# Side-chain changes in a minibinder against a Planctomycetia thioredoxin

Target thioredoxin: MSVAMFGCDRSESPSANEKVRRNGVTPAQLTDANFQREVIESELPVLVDMWAPWCQPCIAMKPTIRELAAELSGEAKVAEVNIEENPFIKEKYNIDKYPMLLIFVDGKEAERLVGLKSKKYLNDALQVYIRDQTRAER

Starting binder, 82 residues: QSLEELAEEVEGQIEPGAQPAEVDVKEFRRLAARYEGAFRRELRRENRRRGLSRAEIRERYIEFKQAVFKIYQHEQLRRAAQ

In silico complex, binder last:
């Protein structure tokens, strides 16, 4: 007989970070090895955040990227890659500025976004391709 | 003046939370190159003295680039304010 099955009964007025933790969806972690499977073969639009550990504006944008991953789950895939550790991706996509975000559709680069971006900006950019995918599936 | 001393000095001149809108990789690499020789010499001396793991060496390179970034940030924010 066990009553320890009751978890925390904390009722939360969630911030965006708390919502991310609760649904469990976080950005996909990309490498040179898994990029084909995670991005090229994705049936959803993919937003890829290209970052480096020394790039402070890249780091400042990570909470935004985490929120988007949770909020767009099922409609778009949100992913990130440490370019300093993944030279094939860096060279293939010519990552020459940070922050750099790419939107992939049907395995091809559809859009290239450079510099700090707000959550609204990134969401609006992705919505174009989310709507197009819905129509194309018809 | 060492890279670390310069980085601390310029960091004190940056408004908290200020960030450049973007970082140009070629420009950043040119700046880093000015300090890389001294950094590599110090790294080799530390490694001989202490024996550094591959992870520790990687971390030293990240710390080096973070210090260079503070100088880069100061220069970029100064230019933008003109």
């Amino acid at each position: 007989m066990s009553v320890a099955m009751f978890g925390c009964d904390r009722s939360e007025s969630p911030s965006a970070n708390e919502k991310v933790r609760r649904n469990g969806v976080t950005p996909a972690q990309l490498t040179d090895a898994n990029f084909q499977r995670e991005v090229i073969e994705s049936e959803l639009p993919v937003l890829v955040d290209m970052w480096a550990p020394w790039c402070q504006p890249c780091i400042a944008m990570k909470p935004t990227i985490r929120e988007l991953a949770a909020e767009l789950s099922g409609e778009a895939k949100v992913a990130e890659v440490n370019i300093e550790e993944n030279p094939f991706i860096k060279e293939k996509y010519n990552i020459d500025k940070y922050p750099m975000l790419l939107i992939f559709v049907d395995g091809k680069e559809a859009e290239r976004l450079v510099g700090l971006k707000s959550k609204k900006y990134l969401n609006d950019a992705l919505q174009v391709y989310i709507r197009d995918q819905t129509r194309a599936e018809r | 003046q060492s890279l670390e001393e310069l980085a601390e000095e310029v960091e004190g001149q940056i408004e908290p939370g200020a960030q450049p809108a973007e970082v140009d990789v070629k420009e950043f690499r040119r700046l880093a190159a000015r300090y890389e020789g001294a950094f590599r010499r110090e790294l080799r001396r530390e490694n001989r003295r202490r024996g550094l793991s591959r992870a520790e060496i990687r971390e030293r390179y990240i710390e080096f680039k973070q210090a260079v970034f503070k100088i880069y940030q100061h220069e970029q924010l100064r230019r933008a304010a003109q």

The site comprised the target's Pro53, Trp54, Gln56 and Pro57, its loops around Asp96 to Tyr98 and Leu116, and the nearby Glu84, Glu85 and Lys90. The binder met it with a loop (residues 19 to 24) and its second and third helices.

All structures and outcomes were computed, with each change judged from a predicted interface rather than measured. Each mutant was built on the incumbent, the best design to that point, and its changes were kept only if it was predicted to bind better.

## Asp24 to Ser and Val25 to Lys

In the starting binder, Asp24 formed a salt bridge with the target's Lys97, and Val25 packed against Asp96 and Tyr98. With both changed, the binder ended up binding far worse in the prediction. Lys25 kept the backbone hydrogen bond to Asp96, but the salt bridge and the Tyr98 packing were gone. Removing an acid and adding a base near Lys97 probably made a poor charge match.

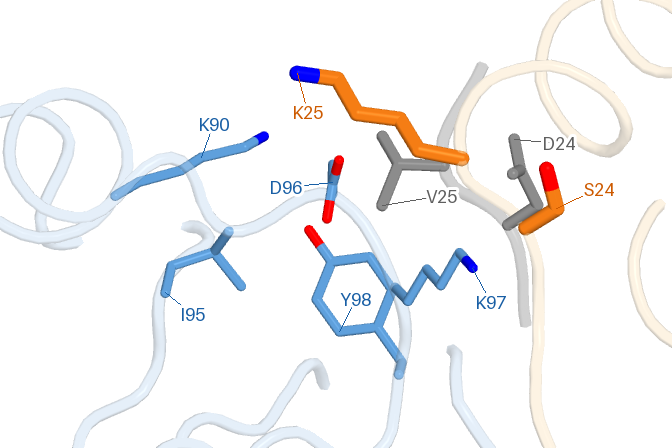
Asp24 to Ser and Val25 to Lys near the target's Asp96, Lys97 and Tyr98, with old side chains gray, new ones orange and target residues blue. Dashes in these pictures mark polar contacts in a single prediction; the text counts only contacts that most of the models share.

## Phe28 to Tyr and Gln66 to Lys

Phe28 in helix 2 and Gln66 in helix 3 both lay against the target's Trp54. The changes presumably made the binder inferior to the incumbent. Both new residues still reached Trp54, so the contacts offered little explanation, although an added hydroxyl or charge may be costly to bury beside an indole.

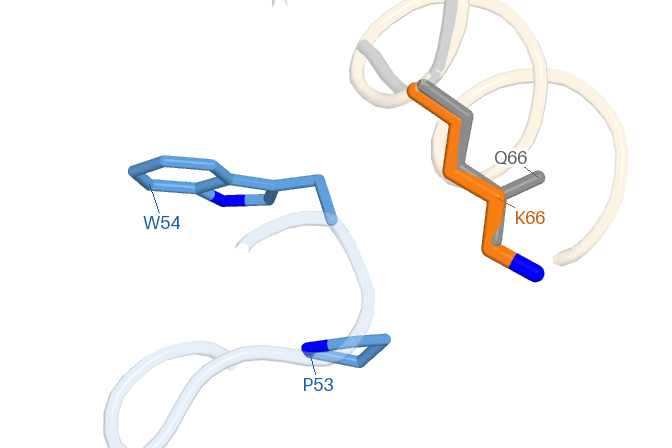
Gln66 to Lys beside the target's Pro53 and Trp54.

## Arg29 to Glu and Leu31 to Phe

In helix 2, Arg29 sat near the like charge of the target's Lys90, while Leu31 made no steady contact. The pair rendered the binder neither more nor less potent in the model. Glu29 only grazed Lys90, forming no salt bridge, and Phe31 stayed off the target. Both positions appeared peripheral.

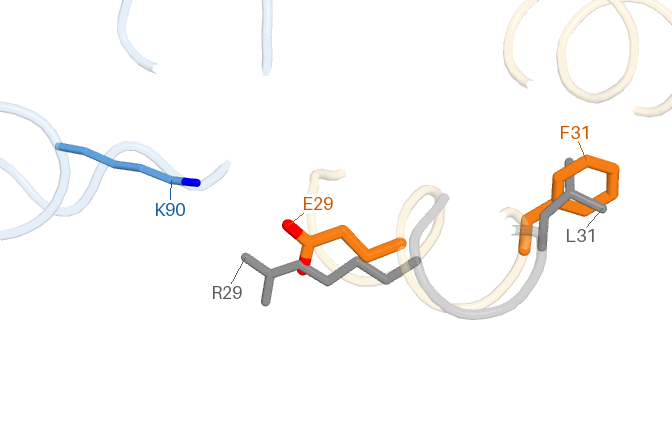
Arg29 to Glu and Leu31 to Phe with the target's Lys90, the old binder superposed on the new pose.

## Phe28 to Tyr and Lys70 to Thr

Phe28 packed on the target's Trp54, and Lys70 in helix 3 brushed Gln56. This mutant was predicted to bind far worse. Tyr28 remained on Trp54, but Thr70 had no steady contact and the binder's Gln19 came away from Gln56. Either change could have been responsible.

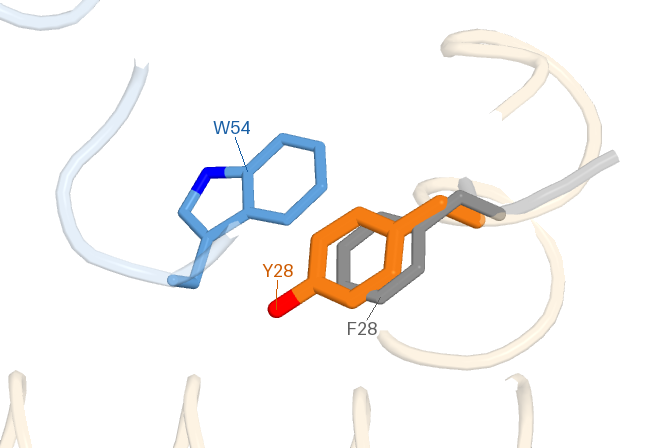
Phe28 to Tyr beside the target's Trp54.

## Phe28 to Tyr and Gln66 to Val

The same two neighbors of the target's Trp54 were changed, now with a branched, nonpolar residue at 66. In terms of predicted binding, the mutant was inferior to the incumbent. Both residues still packed on Trp54. The recurrence of Tyr28 in weaker mutants cast suspicion on its hydroxyl, though it was never tested alone.

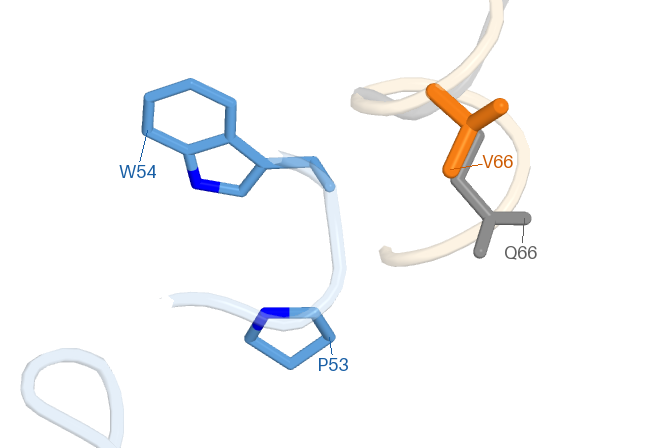
Gln66 to Val beside the target's Pro53 and Trp54.

## Pro20 to Ala and Phe69 to Ile

The loop's Pro20 lightly touched the target's Pro57 and Leu116, while Phe69 in helix 3 spanned Trp54, Gln56 and Pro57. The changes rendered the binder far less potent in the model. Ile69 lost Pro57, and new packing by the binder's Val23 and Gln73 evidently did not compensate. Isoleucine probably covered this surface less well than a flat ring, and Ala20 may have loosened the loop.

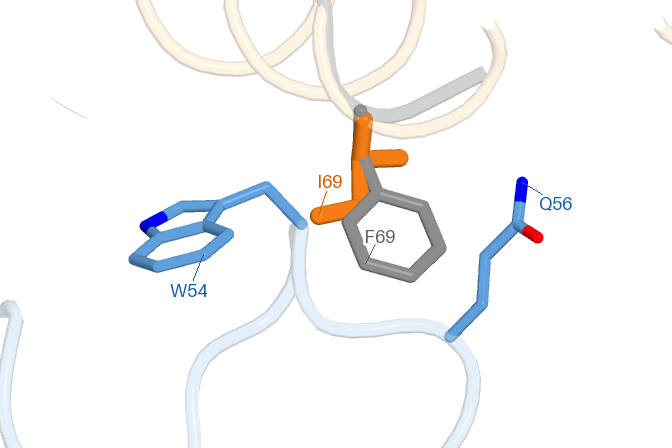
Phe69 to Ile beside the target's Trp54 and Gln56, the old binder superposed on the new pose.

## Gln19 to Met and Phe69 to Val

The loop's Gln19 hydrogen-bonded to the target's Gln56, which Phe69 also touched. With both replaced, computed binding ended up far worse. Met19 spread over Gln56, Pro57 and Ala60, but Val69 retained only Trp54. The smaller side chain at 69 plausibly cost more than methionine could recover.

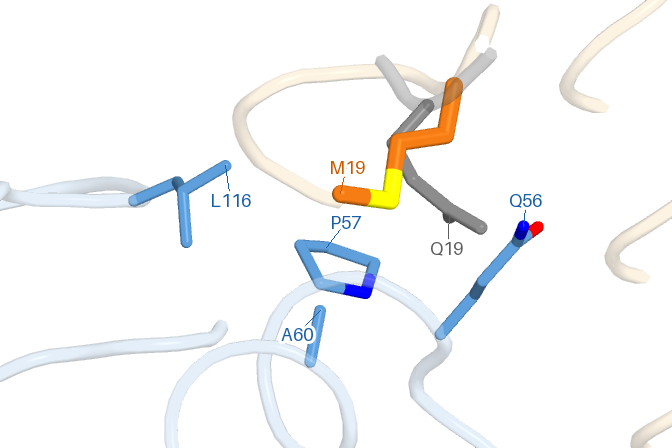
Gln19 to Met near the target's Gln56, Pro57, Ala60 and Leu116.

## Glu22 to Met and Val25 to Ile

Glu22 paired with the target's Lys97 and packed on Val114, while Val25 rested on Asp96 and Tyr98. The changes presumably left the binder on par with the incumbent, still the starting design. Met22 packed on Lys97, and Ile25 added that residue to valine's contacts. Nonpolar contact with the lysine's long side chain may have offset the lost salt bridge.

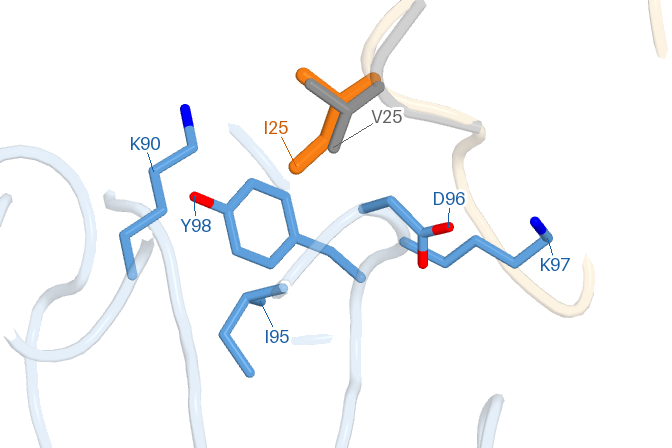
Val25 to Ile near the target's Asp96, Lys97 and Tyr98.

## Glu22 to Asp and Phe69 to Leu

Glu22 reached the target's Lys97 and Val114, and Phe69 covered Trp54, Gln56 and Pro57. The substitutions made the binder far less potent by prediction. The complex could not be modelled reliably, so the new contacts were unknown. Loss of the ring at 69 was again a suspect, as was the shorter reach of aspartate.

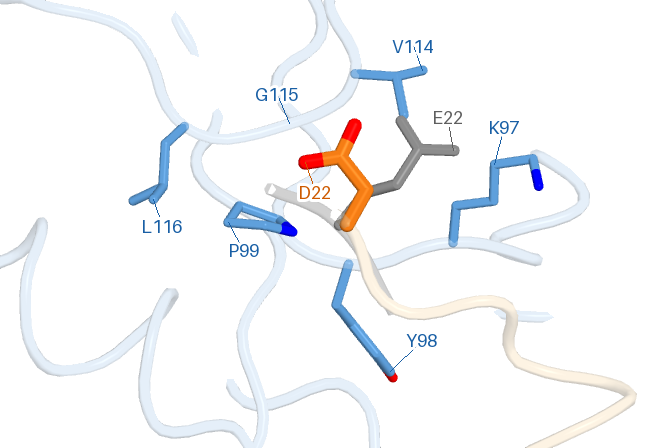
Glu22 to Asp near the target's Lys97 and Val114, the mutant superposed on the incumbent's pose.

## Arg29 to His and Phe69 to Gln

Arg29 lay near the target's Lys90, and Phe69 sat on the patch around Trp54. Here the binder was predicted to bind far worse. His29 scarcely met Lys90, and Gln69 kept only Gln56. Since position 29 had tolerated a charge reversal, the likelier cause was the flexible, polar Gln69 abandoning Trp54 and Pro57.

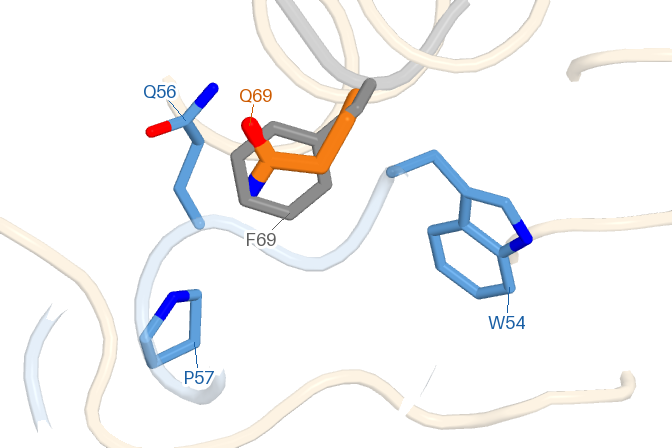
Phe69 to Gln near the target's Trp54, Gln56 and Pro57.

## Arg29 to Gln and Gln66 to Leu

Arg29 faced the target's Lys90, and Gln66 packed on Trp54. In modelled binding, the mutant was on par with the incumbent. Gln29 made only glancing contact with Lys90, and Leu66 stayed on Trp54. This tolerance at 66 fitted the idea that Tyr28 had burdened the earlier mutants at that position.

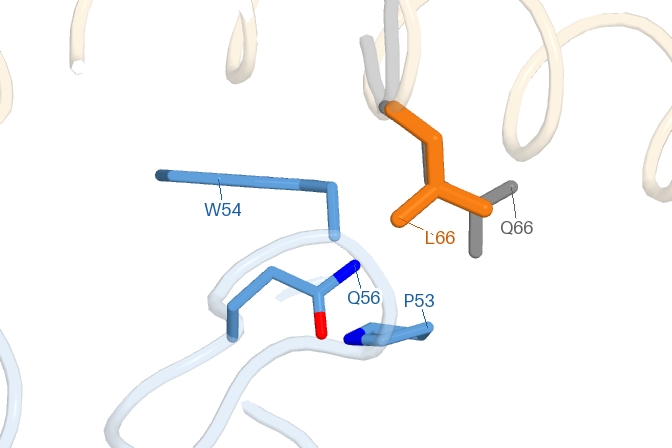
Gln66 to Leu beside the target's Pro53, Trp54 and Gln56.

## Ala21 to Ile and Val23 to Gln

The loop's Ala21 and Val23 made backbone hydrogen bonds to the target's Leu116 and Tyr98, respectively, and Val23 also packed on Trp54. The changes rendered the binder far less potent in the prediction, and no dependable pose emerged. A polar amide beside Trp54, or a branched side chain at 21, may have disrupted the backbone pairing.

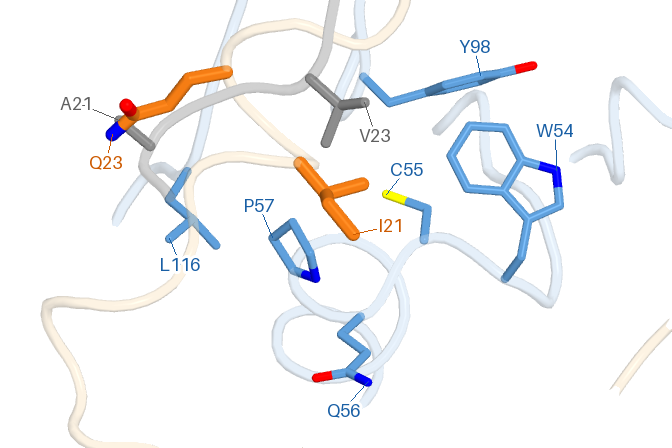
Ala21 to Ile and Val23 to Gln near the target's Trp54, Tyr98 and Leu116, the mutant superposed on the incumbent's pose.

## Val23 to Leu and Arg58 to Lys

Val23 sat against the target's Trp54, while Arg58 in helix 3 just reached Glu85. Predicted binding ended up far worse. Leu23 added packing on Tyr98 and Lys58 formed a salt bridge with Glu85, yet the binder's Ala21 lost its backbone bond to Leu116 and Gln19 left Gln56. The larger leucine may have pushed the loop out of place.

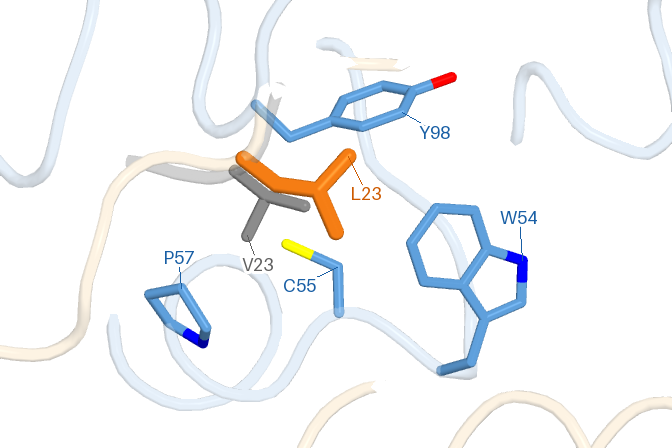
Val23 to Leu among the target's Trp54, Cys55, Pro57 and Tyr98.

## Ala21 to Gln and Asp24 to Phe

Ala21 was bonded through its backbone to the target's Leu116, and Asp24 paired with Lys97. The changes presumably made the binder far inferior to the incumbent. The model could not place it with confidence. Phenylalanine could not supply the salt bridge, and glutamine may have been too long for position 21.

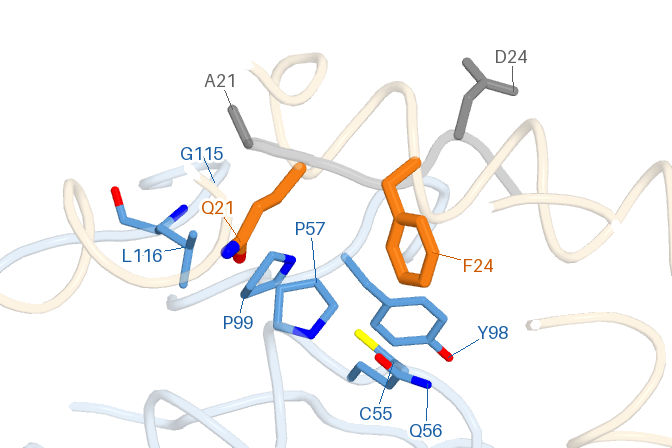
Ala21 to Gln and Asp24 to Phe with the target's Pro57, Tyr98 and Leu116, the mutant superposed on the incumbent's pose.

## Gln19 to Met and Asp24 to Gln

Gln19 contacted the target's Gln56, and Asp24 countered the charge of Lys97. Replacing them rendered the binder far less potent in the model, with an uncertain pose. Every mutant lacking Asp24 had fared badly, suggesting that its charge mattered, although Met19 had also appeared only in much weaker designs.

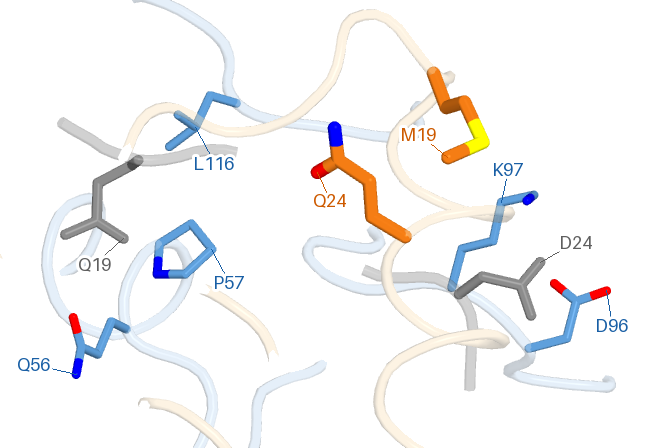
Gln19 to Met and Asp24 to Gln near the target's Gln56 and Lys97, the mutant superposed on the incumbent's pose.

## Val25 to Leu and Gln73 to His

Val25 packed on the target's Asp96 and Tyr98, and Gln73 in helix 3 skimmed Gln56. The binder ended up with better predicted binding, and this mutant became the incumbent. Leu25 kept valine's contacts and also reached Trp54, while the binder's Pro20 settled onto Pro57. His73 had no steady contact, so leucine's reach was the likelier source of the gain. The Gln19 hydrogen bond to Gln56 disappeared, as it had in neutral and weaker mutants, and thus seemed dispensable.

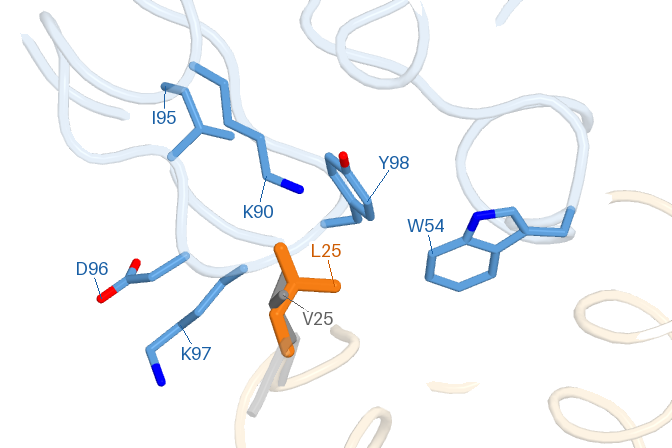
Val25 to Leu among the target's Trp54, Asp96 and Tyr98.

## Leu25 to Ile and Phe28 to Tyr

In the new incumbent, Leu25 and Phe28 both packed on the target's Trp54. Changing them presumably made the binder far inferior. Ile25 touched Lys97 but no longer reached Trp54, while Tyr28 still did. Isoleucine, which branches nearer the backbone, probably gave up leucine's advantage, and the tyrosine may have added a penalty.

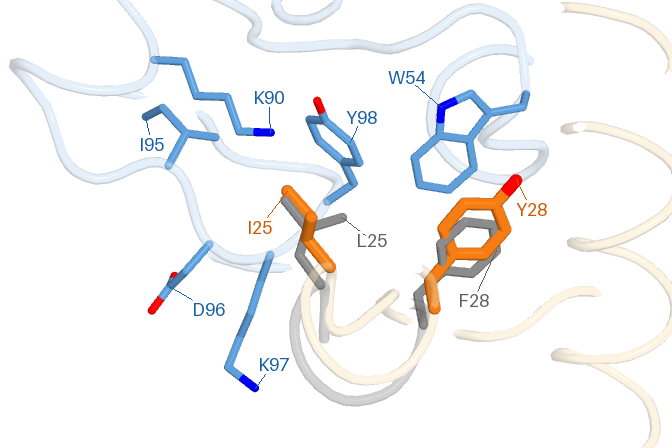
Leu25 to Ile and Phe28 to Tyr near the target's Trp54, Lys97 and Tyr98.

## Ala21 to Asp and Glu22 to Tyr

Ala21 made its backbone bond to the target's Leu116, and Glu22 formed a salt bridge with Lys97. The changes rendered the binder more potent in the prediction, and both were kept. Asp21 preserved that backbone bond, added a hydrogen bond to the Leu116 backbone and packed on Gly115. Tyr22 lay against Lys97 and Val114, and the binder's Gln19 gained Leu116. A short hydrogen-bond acceptor and a broad ring plausibly secured the loop, though their contributions were not separated.

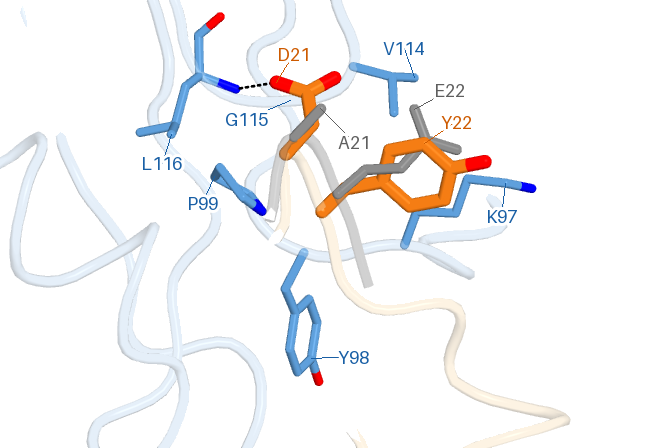
Ala21 to Asp and Glu22 to Tyr near the target's Lys97, Val114, Gly115 and Leu116.

## The resulting design

The best design carried Asp21, Tyr22, Leu25 and His73. It had a confidently modelled interface and was predicted to bind far better than the start.

Final binder: QSLEELAEEVEGQIEPGAQPDYVDLKEFRRLAARYEGAFRRELRRENRRRGLSRAEIRERYIEFKQAVFKIYHHEQLRRAAQ

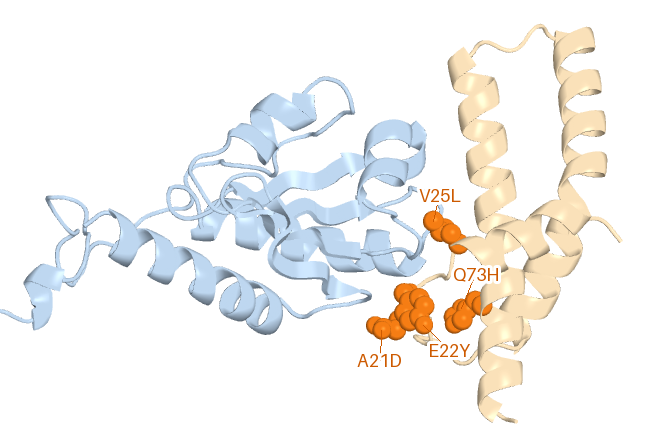
The final complex, with the target pale blue, the binder pale orange and side chains differing from the start as orange spheres.

## What the predictions favored

Because changes came in pairs, these preferences were inferences. The predictions favored enclosing the target's Trp54 with nonpolar binder side chains: a compact valine at 23, leucine at 25, and phenylalanines at 28 and 69, the latter also covering Gln56 and Pro57. The binder's Ile62 on Pro53 and its Lys65 salt bridge to Glu84 persisted but were never varied.

They also favored backbone hydrogen bonds from binder positions 21, 23 and 25 to the target's Leu116, Tyr98 and Asp96. Around these, the preferred side chains were a short acceptor at 21, an aromatic ring at 22 across Lys97 and Val114, and an aspartate at 24 paired with Lys97.

Changes to avoid were loss of Phe69 or Asp24, a hydroxyl on the ring at 28, a larger or polar residue at 23, isoleucine or glutamine at 21, and lysine at 25. Easing the charge clash with the target's Lys90 brought no predicted gain, and added contacts did not rescue a mutant whose loop had lost a backbone bond.